Client: The target is a putative pterin-4-alpha-carbinolamine dehydratase, and the binder is an antibody Fv.

Target sequence: MADLASRECVPCRGGVPPLTGEEIGKLLPQLKGWEVVDEHHLKKTLKFSNFRESQNFVNRVGDLAEEQRHHPEICFGWGVAEITIWTHKIDGLTESDFVLAAKIDRLSEA

Starting design: VH: QVQLVQSGAEVKKPGASVKVSCKAFGYTFIEGYMHWVRQAPGQGLEWVGWIVARNGNPNYAQKFQGRVTMTRDTSISTAYMELSRLRSDDTAVYYCARNPRSSLRLDIWGQGTMVTVSS VL: DIQMTQSPSSVSASVGDRVTIACRASESIGSRLNWYQQRPGKAPQLLIYAASKLHSGVPSRFSGSGSGTDFTLTINSLQPEDFATYYCQQTKKLPLTFGGGTKLEIK

Backbone model:
């Protein structure tokens, strides 16, 4: 399969069906530490040493989300960030959700 | 138990509009989609469109674009389909059908609403 | 639009028979195909989703197979309650088109 992190997020117009479990099963192994919840959203929890480190990571995720025009829900605090990704227009998962997750994984590697 | 209950039969003249309701019971209404499917007498099934229950975003088959409006009221777990500028070939049973979250399948159907369009 | 072609349009069979119904898509749909049963005067009911997955409560004599463009619904050991019309539906692209139906009549 093509490298997910090298793709770009595509705007959803609401006219696409959500991904099925079969397609999710092909995409999820390309991610690191993400889980799929109820075939509806991707979720990942990351740990950090302190509040500043979690905040800095969240800001980098925010910059990426703006660039990709595809936005996660983010909750963070002292030493922790929880990132949740889905496509709101269809209330479910699209390939762009997995693309964003893969790009977030690259932020952790840098 | 999970069920969908639709409004009663309608008889309309050409050019009129009809609004069919579909009330959901026994599940969390905002999780999933509501589809509308019609069946003309003696004919097969035809997909009209869907509405995302949580946010109200609809999608319509092109042949109905401009004549159909799908809405929902989450406070009473009810979906609606309104079809305007009716013509005789809109005579059909109109079904609502639930699509549960994350998987495209119509697992619960309403009883159907007969809409008859005659002069 | 993706066109769905069902064959045969009708079939007559006896209780205990094995019946096979075909559905063909105008382009590849992977495994994004559902089967529905509609008994006379009733709303349709889901039988199979994702080409081969049996919906909860559906008897095991029903099975689905295929991927890409060619799909099959099989009923092993036909029962009197299986007298109905069967529809396939693709779920890959909007509009979510149905096949024309196959009417199963018991001889």

Where is the site?

Consultant: Numbering each chain sequentially, it covers target Gly14 to Glu23, Asp38 to His40, and His88 to Asp91. All structures and outcomes here are computed, with no experiment to confirm them.

Client: Heavy Val52 in CDR-H2 rests against target Ile90. What happens to binding with heavy V52A?

Consultant: It is predicted to weaken, so we keep the starting design. The variant cannot be placed reliably, but alanine may be too short to cover that hydrophobic side chain.

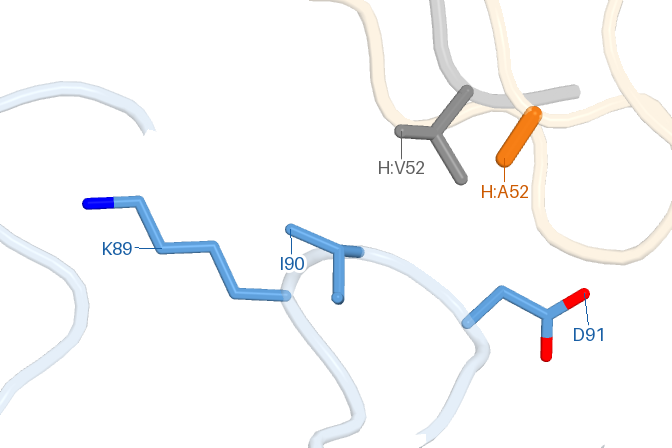
Heavy V52A is shown with target Lys89, Ile90 and Asp91 (old side chain gray, new orange, target blue). The close-ups each come from a single predicted structure, whose polar contacts are dashed; the text follows the consensus of the predictions, so the two can differ.

Client: Heavy Asn59 hydrogen-bonds to target Gly14's backbone, and heavy Ser102 contacts target Glu39. Should I worry about heavy N59Y+S102G?

Consultant: No, predicted binding improves, making this the working design. Heavy Tyr59 lies against target Gly15, heavy Gly102 grazes target Asp38 and Glu39, and light Leu94 reaches target Val16. Either mutation could be responsible.

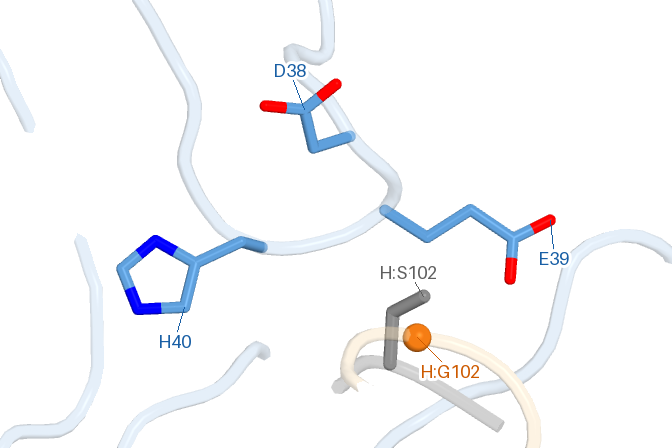
Heavy S102G is shown with target Asp38, Glu39 and His40.

Client: Heavy Met34 has no steady target contact. Which way does affinity move with heavy M34I?

Consultant: Predicted affinity stays about level. Isoleucine finds no lasting contact either, and methionine stays.

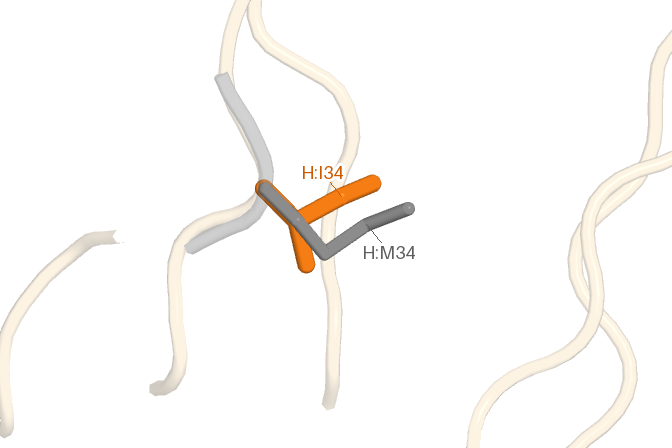
Heavy M34I is shown, with no target residue nearby.

Client: Heavy Tyr33 meets target Pro18 and hydrogen-bonds to target Ile90's backbone. What do you predict for complex formation with heavy Y33L?

Consultant: It should be roughly unaffected, so tyrosine stays. Leucine only brushes target Ile90, and light Leu94 loses target Val16. New contacts may compensate: heavy Val52 with target Asp91, and heavy Tyr59 with target Gly14.

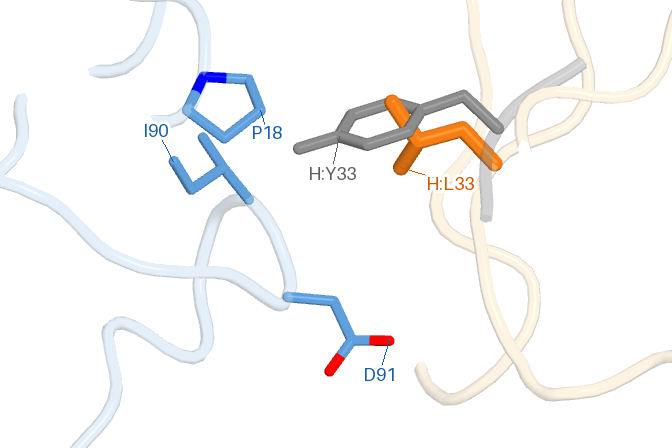
Heavy Y33L appears with target Pro18, Ile90 and Asp91.

Client: Heavy Glu31 in CDR-H1 has no consistent target partner. What if we go with heavy E31K?

Consultant: Modelled binding improves, and we carry it forward. Lysine forms a salt bridge with target Asp38, and heavy Gly102 gains a backbone hydrogen bond with target Gly21, though light Leu94 loses target Val16. Replacing a negative charge with a positive one probably suits this acidic patch.

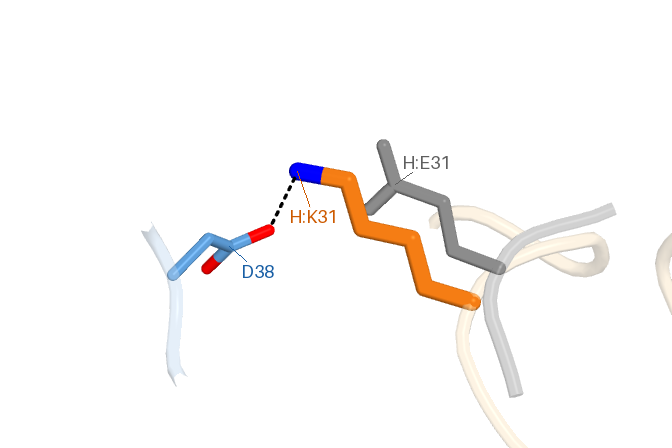
Heavy E31K appears with target Asp38.

Client: Heavy Ile30 grazes target Asp91, and heavy Gly102 has that backbone bond. Is heavy I30L+G102R a concern?

Consultant: Yes, binding is predicted to worsen, so we drop both. Leucine still grazes target Asp91, while arginine lies against target Glu39 without the backbone bond. Losing glycine's flexibility may matter, but neither mutation is isolated.

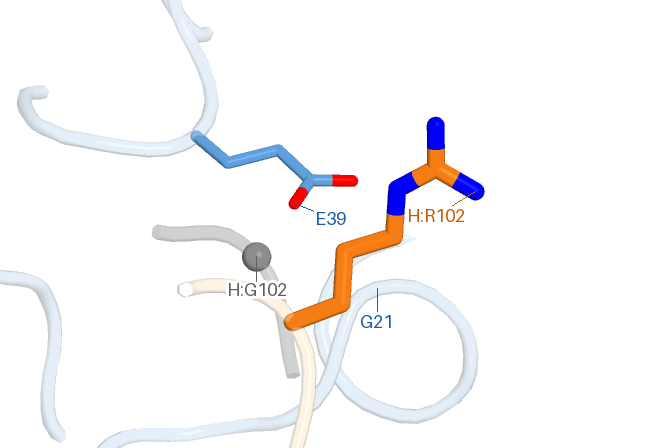
Heavy G102R is shown with target Gly21 and Glu39.

Client: Heavy Asn57 hydrogen-bonds to target Lys89's backbone. Where does affinity go with heavy N57D?

Consultant: Hardly anywhere in the prediction, so asparagine stays. Aspartate forms a salt bridge with target Lys89, perhaps offset by losing both the asparagine's hydrogen bond and heavy Gly102's bond to target Gly21.

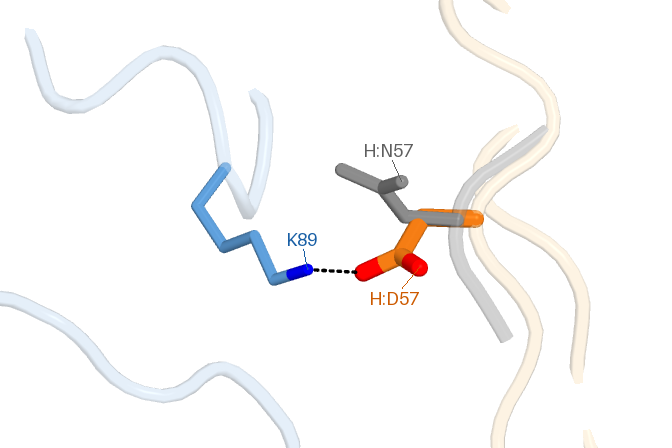
Heavy N57D is shown with target Lys89.

Client: Heavy Tyr59 now lies across target Gly14 and Gly15. How would heavy Y59N affect complex formation?

Consultant: It is predicted to be favoured, and the reversal enters the working design. Asparagine contacts target Gly15 and hydrogen-bonds to its backbone, although bonds from heavy Gly102 to target Gly21 and light Arg32 to target Pro18 disappear. A small amide may suit this loop's exposed backbone. That also suggests heavy S102G drove the earlier paired gain.

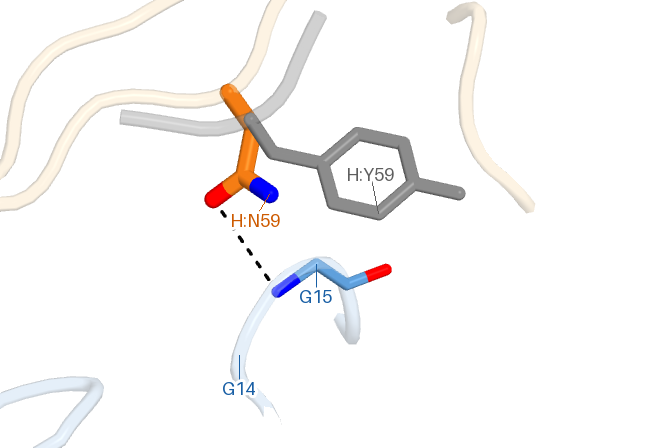
Heavy Y59N appears with target Gly14 and Gly15.

Client: Heavy Ile30 still just brushes target Asp91. What happens with heavy I30T?

Consultant: Predicted binding is roughly unchanged, so isoleucine stays. Threonine is equally peripheral, which may explain it. Heavy Ser103 gains a hydrogen bond to target Gly21's backbone, while heavy Asn59 loses its bond to target Gly15.

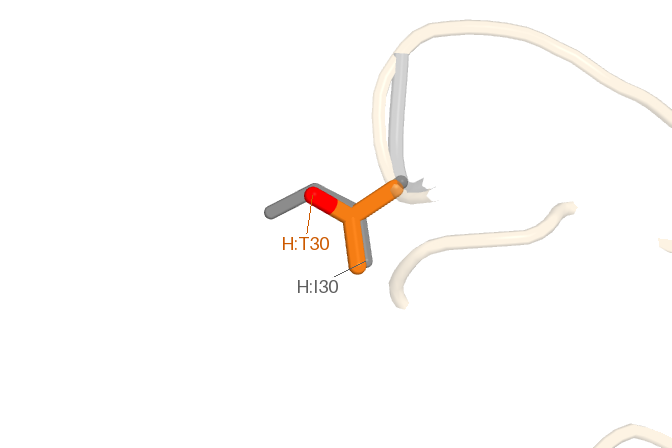
Heavy I30T appears with no target residue in range.

Client: Heavy Met34, Arg105 and Leu106 all lack steady target contacts. Should heavy M34I+R105E+L106F worry me?

Consultant: No, it is expected to enhance binding, and all three join the working design. None of the new residues steadily touches the target. Heavy Asn59 shifts its hydrogen bond to target Gly14, light Arg32 regains its bond to target Pro18, and heavy Lys31 and Arg101 lose salt bridges with target Asp38. These contacts don't explain the gain. Since heavy M34I alone was neutral earlier, an indirect effect on CDR-H3's shape is plausible.

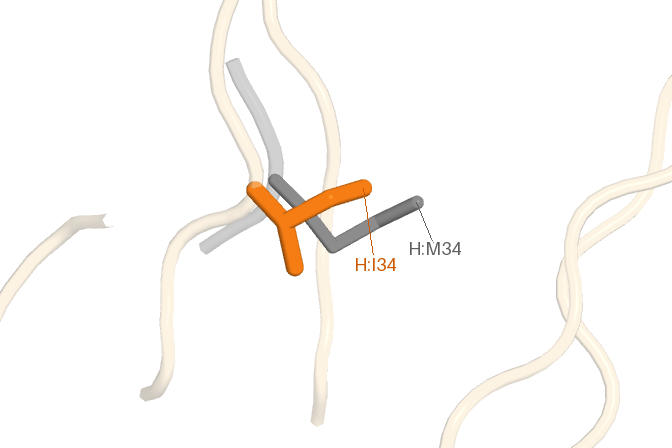
Heavy M34I is shown, with no target residue close enough to draw.

Client: Heavy Tyr33 contacts target Pro18 and Ile90, heavy Leu104 covers target Pro17 and Pro18, and light Lys93 skims target Pro17. Which direction does affinity take with heavy Y33L + heavy L104M + light K93Q?

Consultant: Sharply downward in the prediction, so none is kept. Heavy Leu33 only grazes target Ile90, heavy Met104 keeps just target Pro18, and light Gln93 still skims target Pro17. Heavy Asn55 also loses its bond to target Lys89. Heavy Y33L alone was tolerated earlier, so thinning the cover over both prolines together may be the problem.

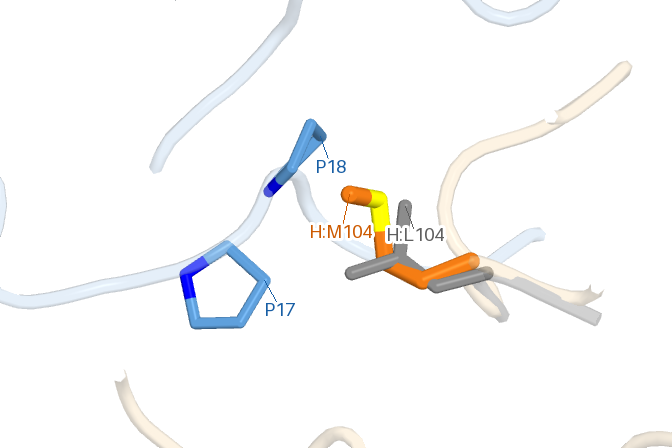
Heavy L104M is shown with target Pro17 and Pro18.

Client: Light Lys92 in CDR-L3 makes only glancing contact with target Pro17. What is your prediction for light K92D?

Consultant: Complex formation is predicted to be strongly disfavoured, so lysine stays. No dependable arrangement emerges, leaving no contacts to explain it. The charge reversal may be poorly tolerated here.

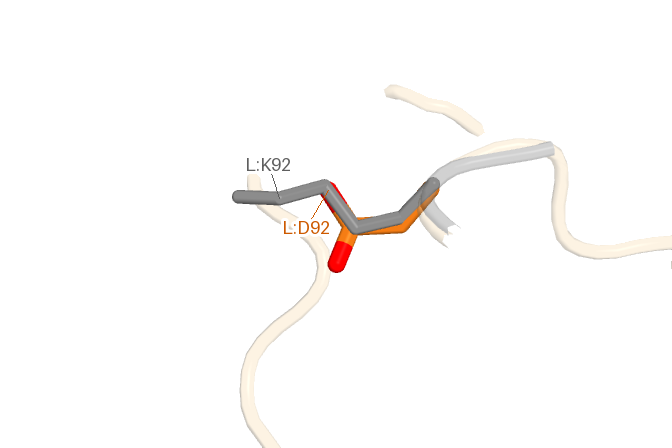
Light K92D is laid onto the earlier design's pose, with no target residue nearby.

Client: Heavy Lys31 grazes target Asp38, heavy Asn55 hydrogen-bonds to the backbone of target His88 and Lys89, and heavy Gly102 skims target Pro18 to Thr20 and Glu39. What happens with heavy K31H+N55Y+G102Y?

Consultant: Predicted binding gets much weaker, and the working design stands. Histidine has no steady contact. Heavy Tyr55 trades the backbone bonds for contact with target His88 and Asp91, while heavy Tyr102 presses against target Asp38 to His40 and Gly92. Light Arg32 loses target Thr20. Added bulk seems a poor substitute for hydrogen bonds, though the mutations can't be separated.

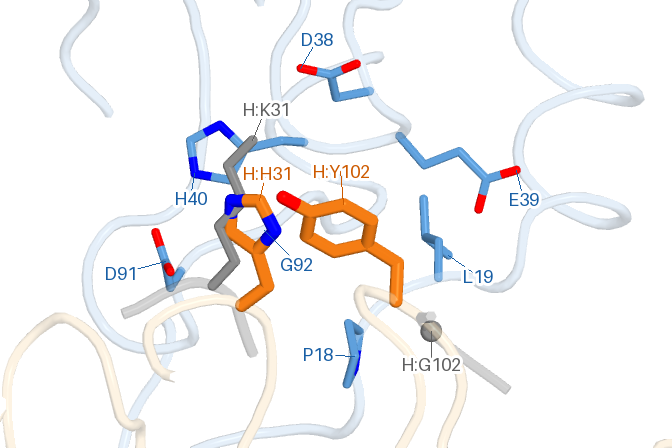
Heavy G102Y and K31H appear with target residues including Asp38, Glu39, His40 and Gly92.

Client: Light Leu94 sits against target Gly15. Need I worry about light L94Q?

Consultant: Yes, binding is predicted to worsen greatly, so leucine stays. Glutamine still meets target Gly15, but heavy Tyr33 loses its packing against target Ile90. New hydrogen bonds run from heavy Tyr33 and Asn59 to the backbone of target Asp91 and Gly15, respectively. Burying a polar amide in leucine's place may cost more than they return.

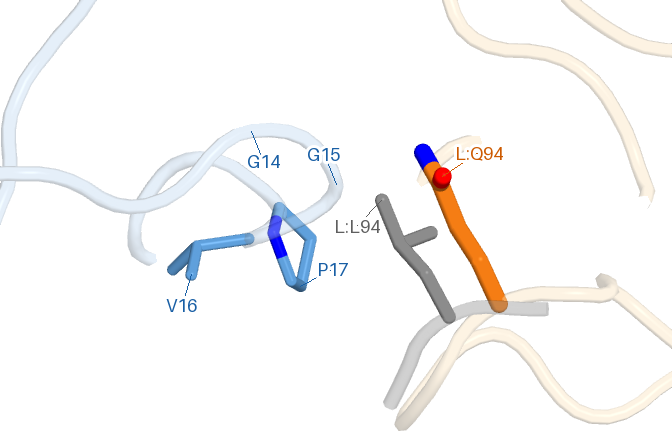
Light L94Q appears with target Gly14 through Pro17.

Client: Heavy Arg54 forms a salt bridge with target Asp91, and heavy Leu104 covers target Pro17 and Pro18. Light Arg32 engages target Pro18, Thr20 and Glu23. Where does affinity move with heavy R54Q + heavy L104D + light R32K?

Consultant: Downward, as computed, so we keep none. Glutamine touches target Asp91 without the salt bridge, aspartate leaves the prolines for target Thr20, and lysine retains only a salt bridge with target Glu23. Among other shifts, heavy Trp50 reaches target Pro18 and Ile90, and heavy Lys31 pairs with target Asp38 again. Each mutation gives something up, so any could contribute.

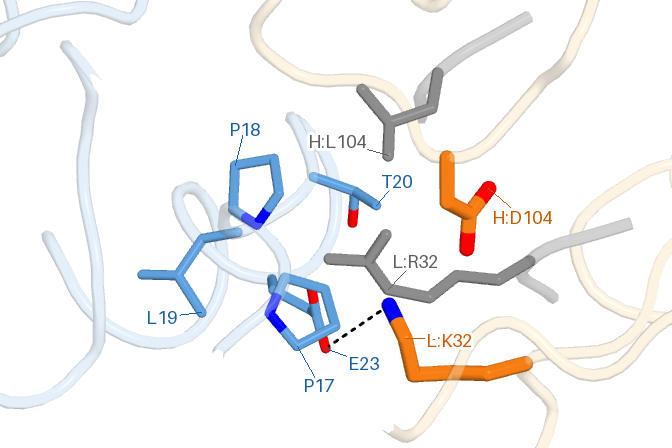
Light R32K and heavy L104D appear with target Pro17 through Thr20 and Glu23.

Client: Heavy Lys31 brushes target Asp38, and heavy Asn57 bonds to target Lys89's backbone. What do you predict for heavy K31S+N57R?

Consultant: Complex formation is expected to be strongly disfavoured, so both are dropped. Serine has no lasting contact, and arginine lies against target Lys89 without the hydrogen bond. Repulsion between those positive charges is plausible, though losing heavy Lys31 may also count.

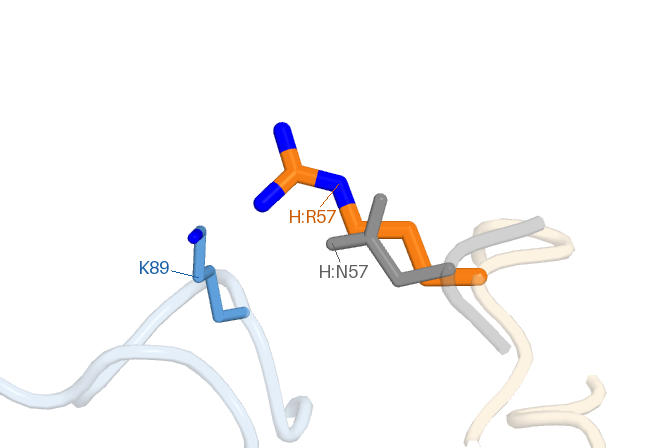
Heavy N57R is shown with target Lys89.

Client: Which design is best overall?

Consultant: The one carrying heavy E31K+M34I+S102G+R105E+L106F, which is predicted to bind far better than the start and has a confidently modelled interface.

Final design: VH: QVQLVQSGAEVKKPGASVKVSCKAFGYTFIKGYIHWVRQAPGQGLEWVGWIVARNGNPNYAQKFQGRVTMTRDTSISTAYMELSRLRSDDTAVYYCARNPRGSLEFDIWGQGTMVTVSS VL: DIQMTQSPSSVSASVGDRVTIACRASESIGSRLNWYQQRPGKAPQLLIYAASKLHSGVPSRFSGSGSGTDFTLTINSLQPEDFATYYCQQTKKLPLTFGGGTKLEIK

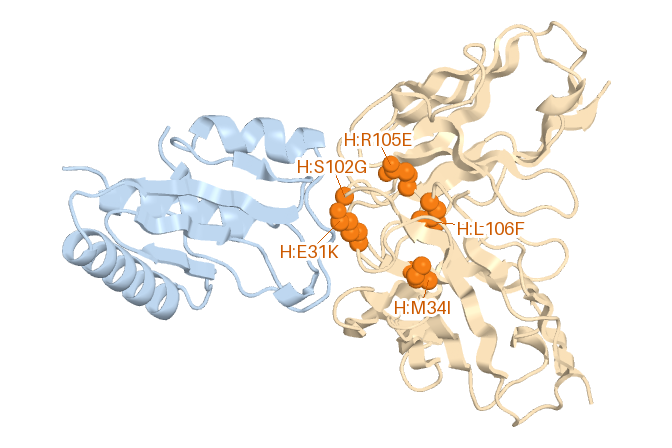
The final complex shows the target in pale blue, the binder in pale orange, and side chains differing from the start as orange spheres.

Client: What does this target want from a binder?

Consultant: The predictions favour nonpolar cover: heavy Val52 on target Ile90, heavy Leu104 on target Pro17 and Pro18, and light Leu94 on target Gly15. Heavy Tyr33 spans target Pro18 and Ile90, though leucine there is tolerated as a lone mutation.

They also favour small amides at heavy 55, 57 and 59 to hydrogen-bond with the target backbone, with aspartate acceptable at heavy 57. Heavy Arg54 and light Arg32 supply positive partners for target Asp91 and Glu23. Near the target's Asp38 patch, lysine beats glutamate at heavy 31, and glycine appears preferable at heavy 102.

They argue against shrinking heavy Val52, making light Leu94 polar, or reversing light Lys92's charge. Less certainly, because those mutations come in combinations, they discourage bulk at heavy 55 and 102, positive charge at heavy 57, and an acid at heavy 104.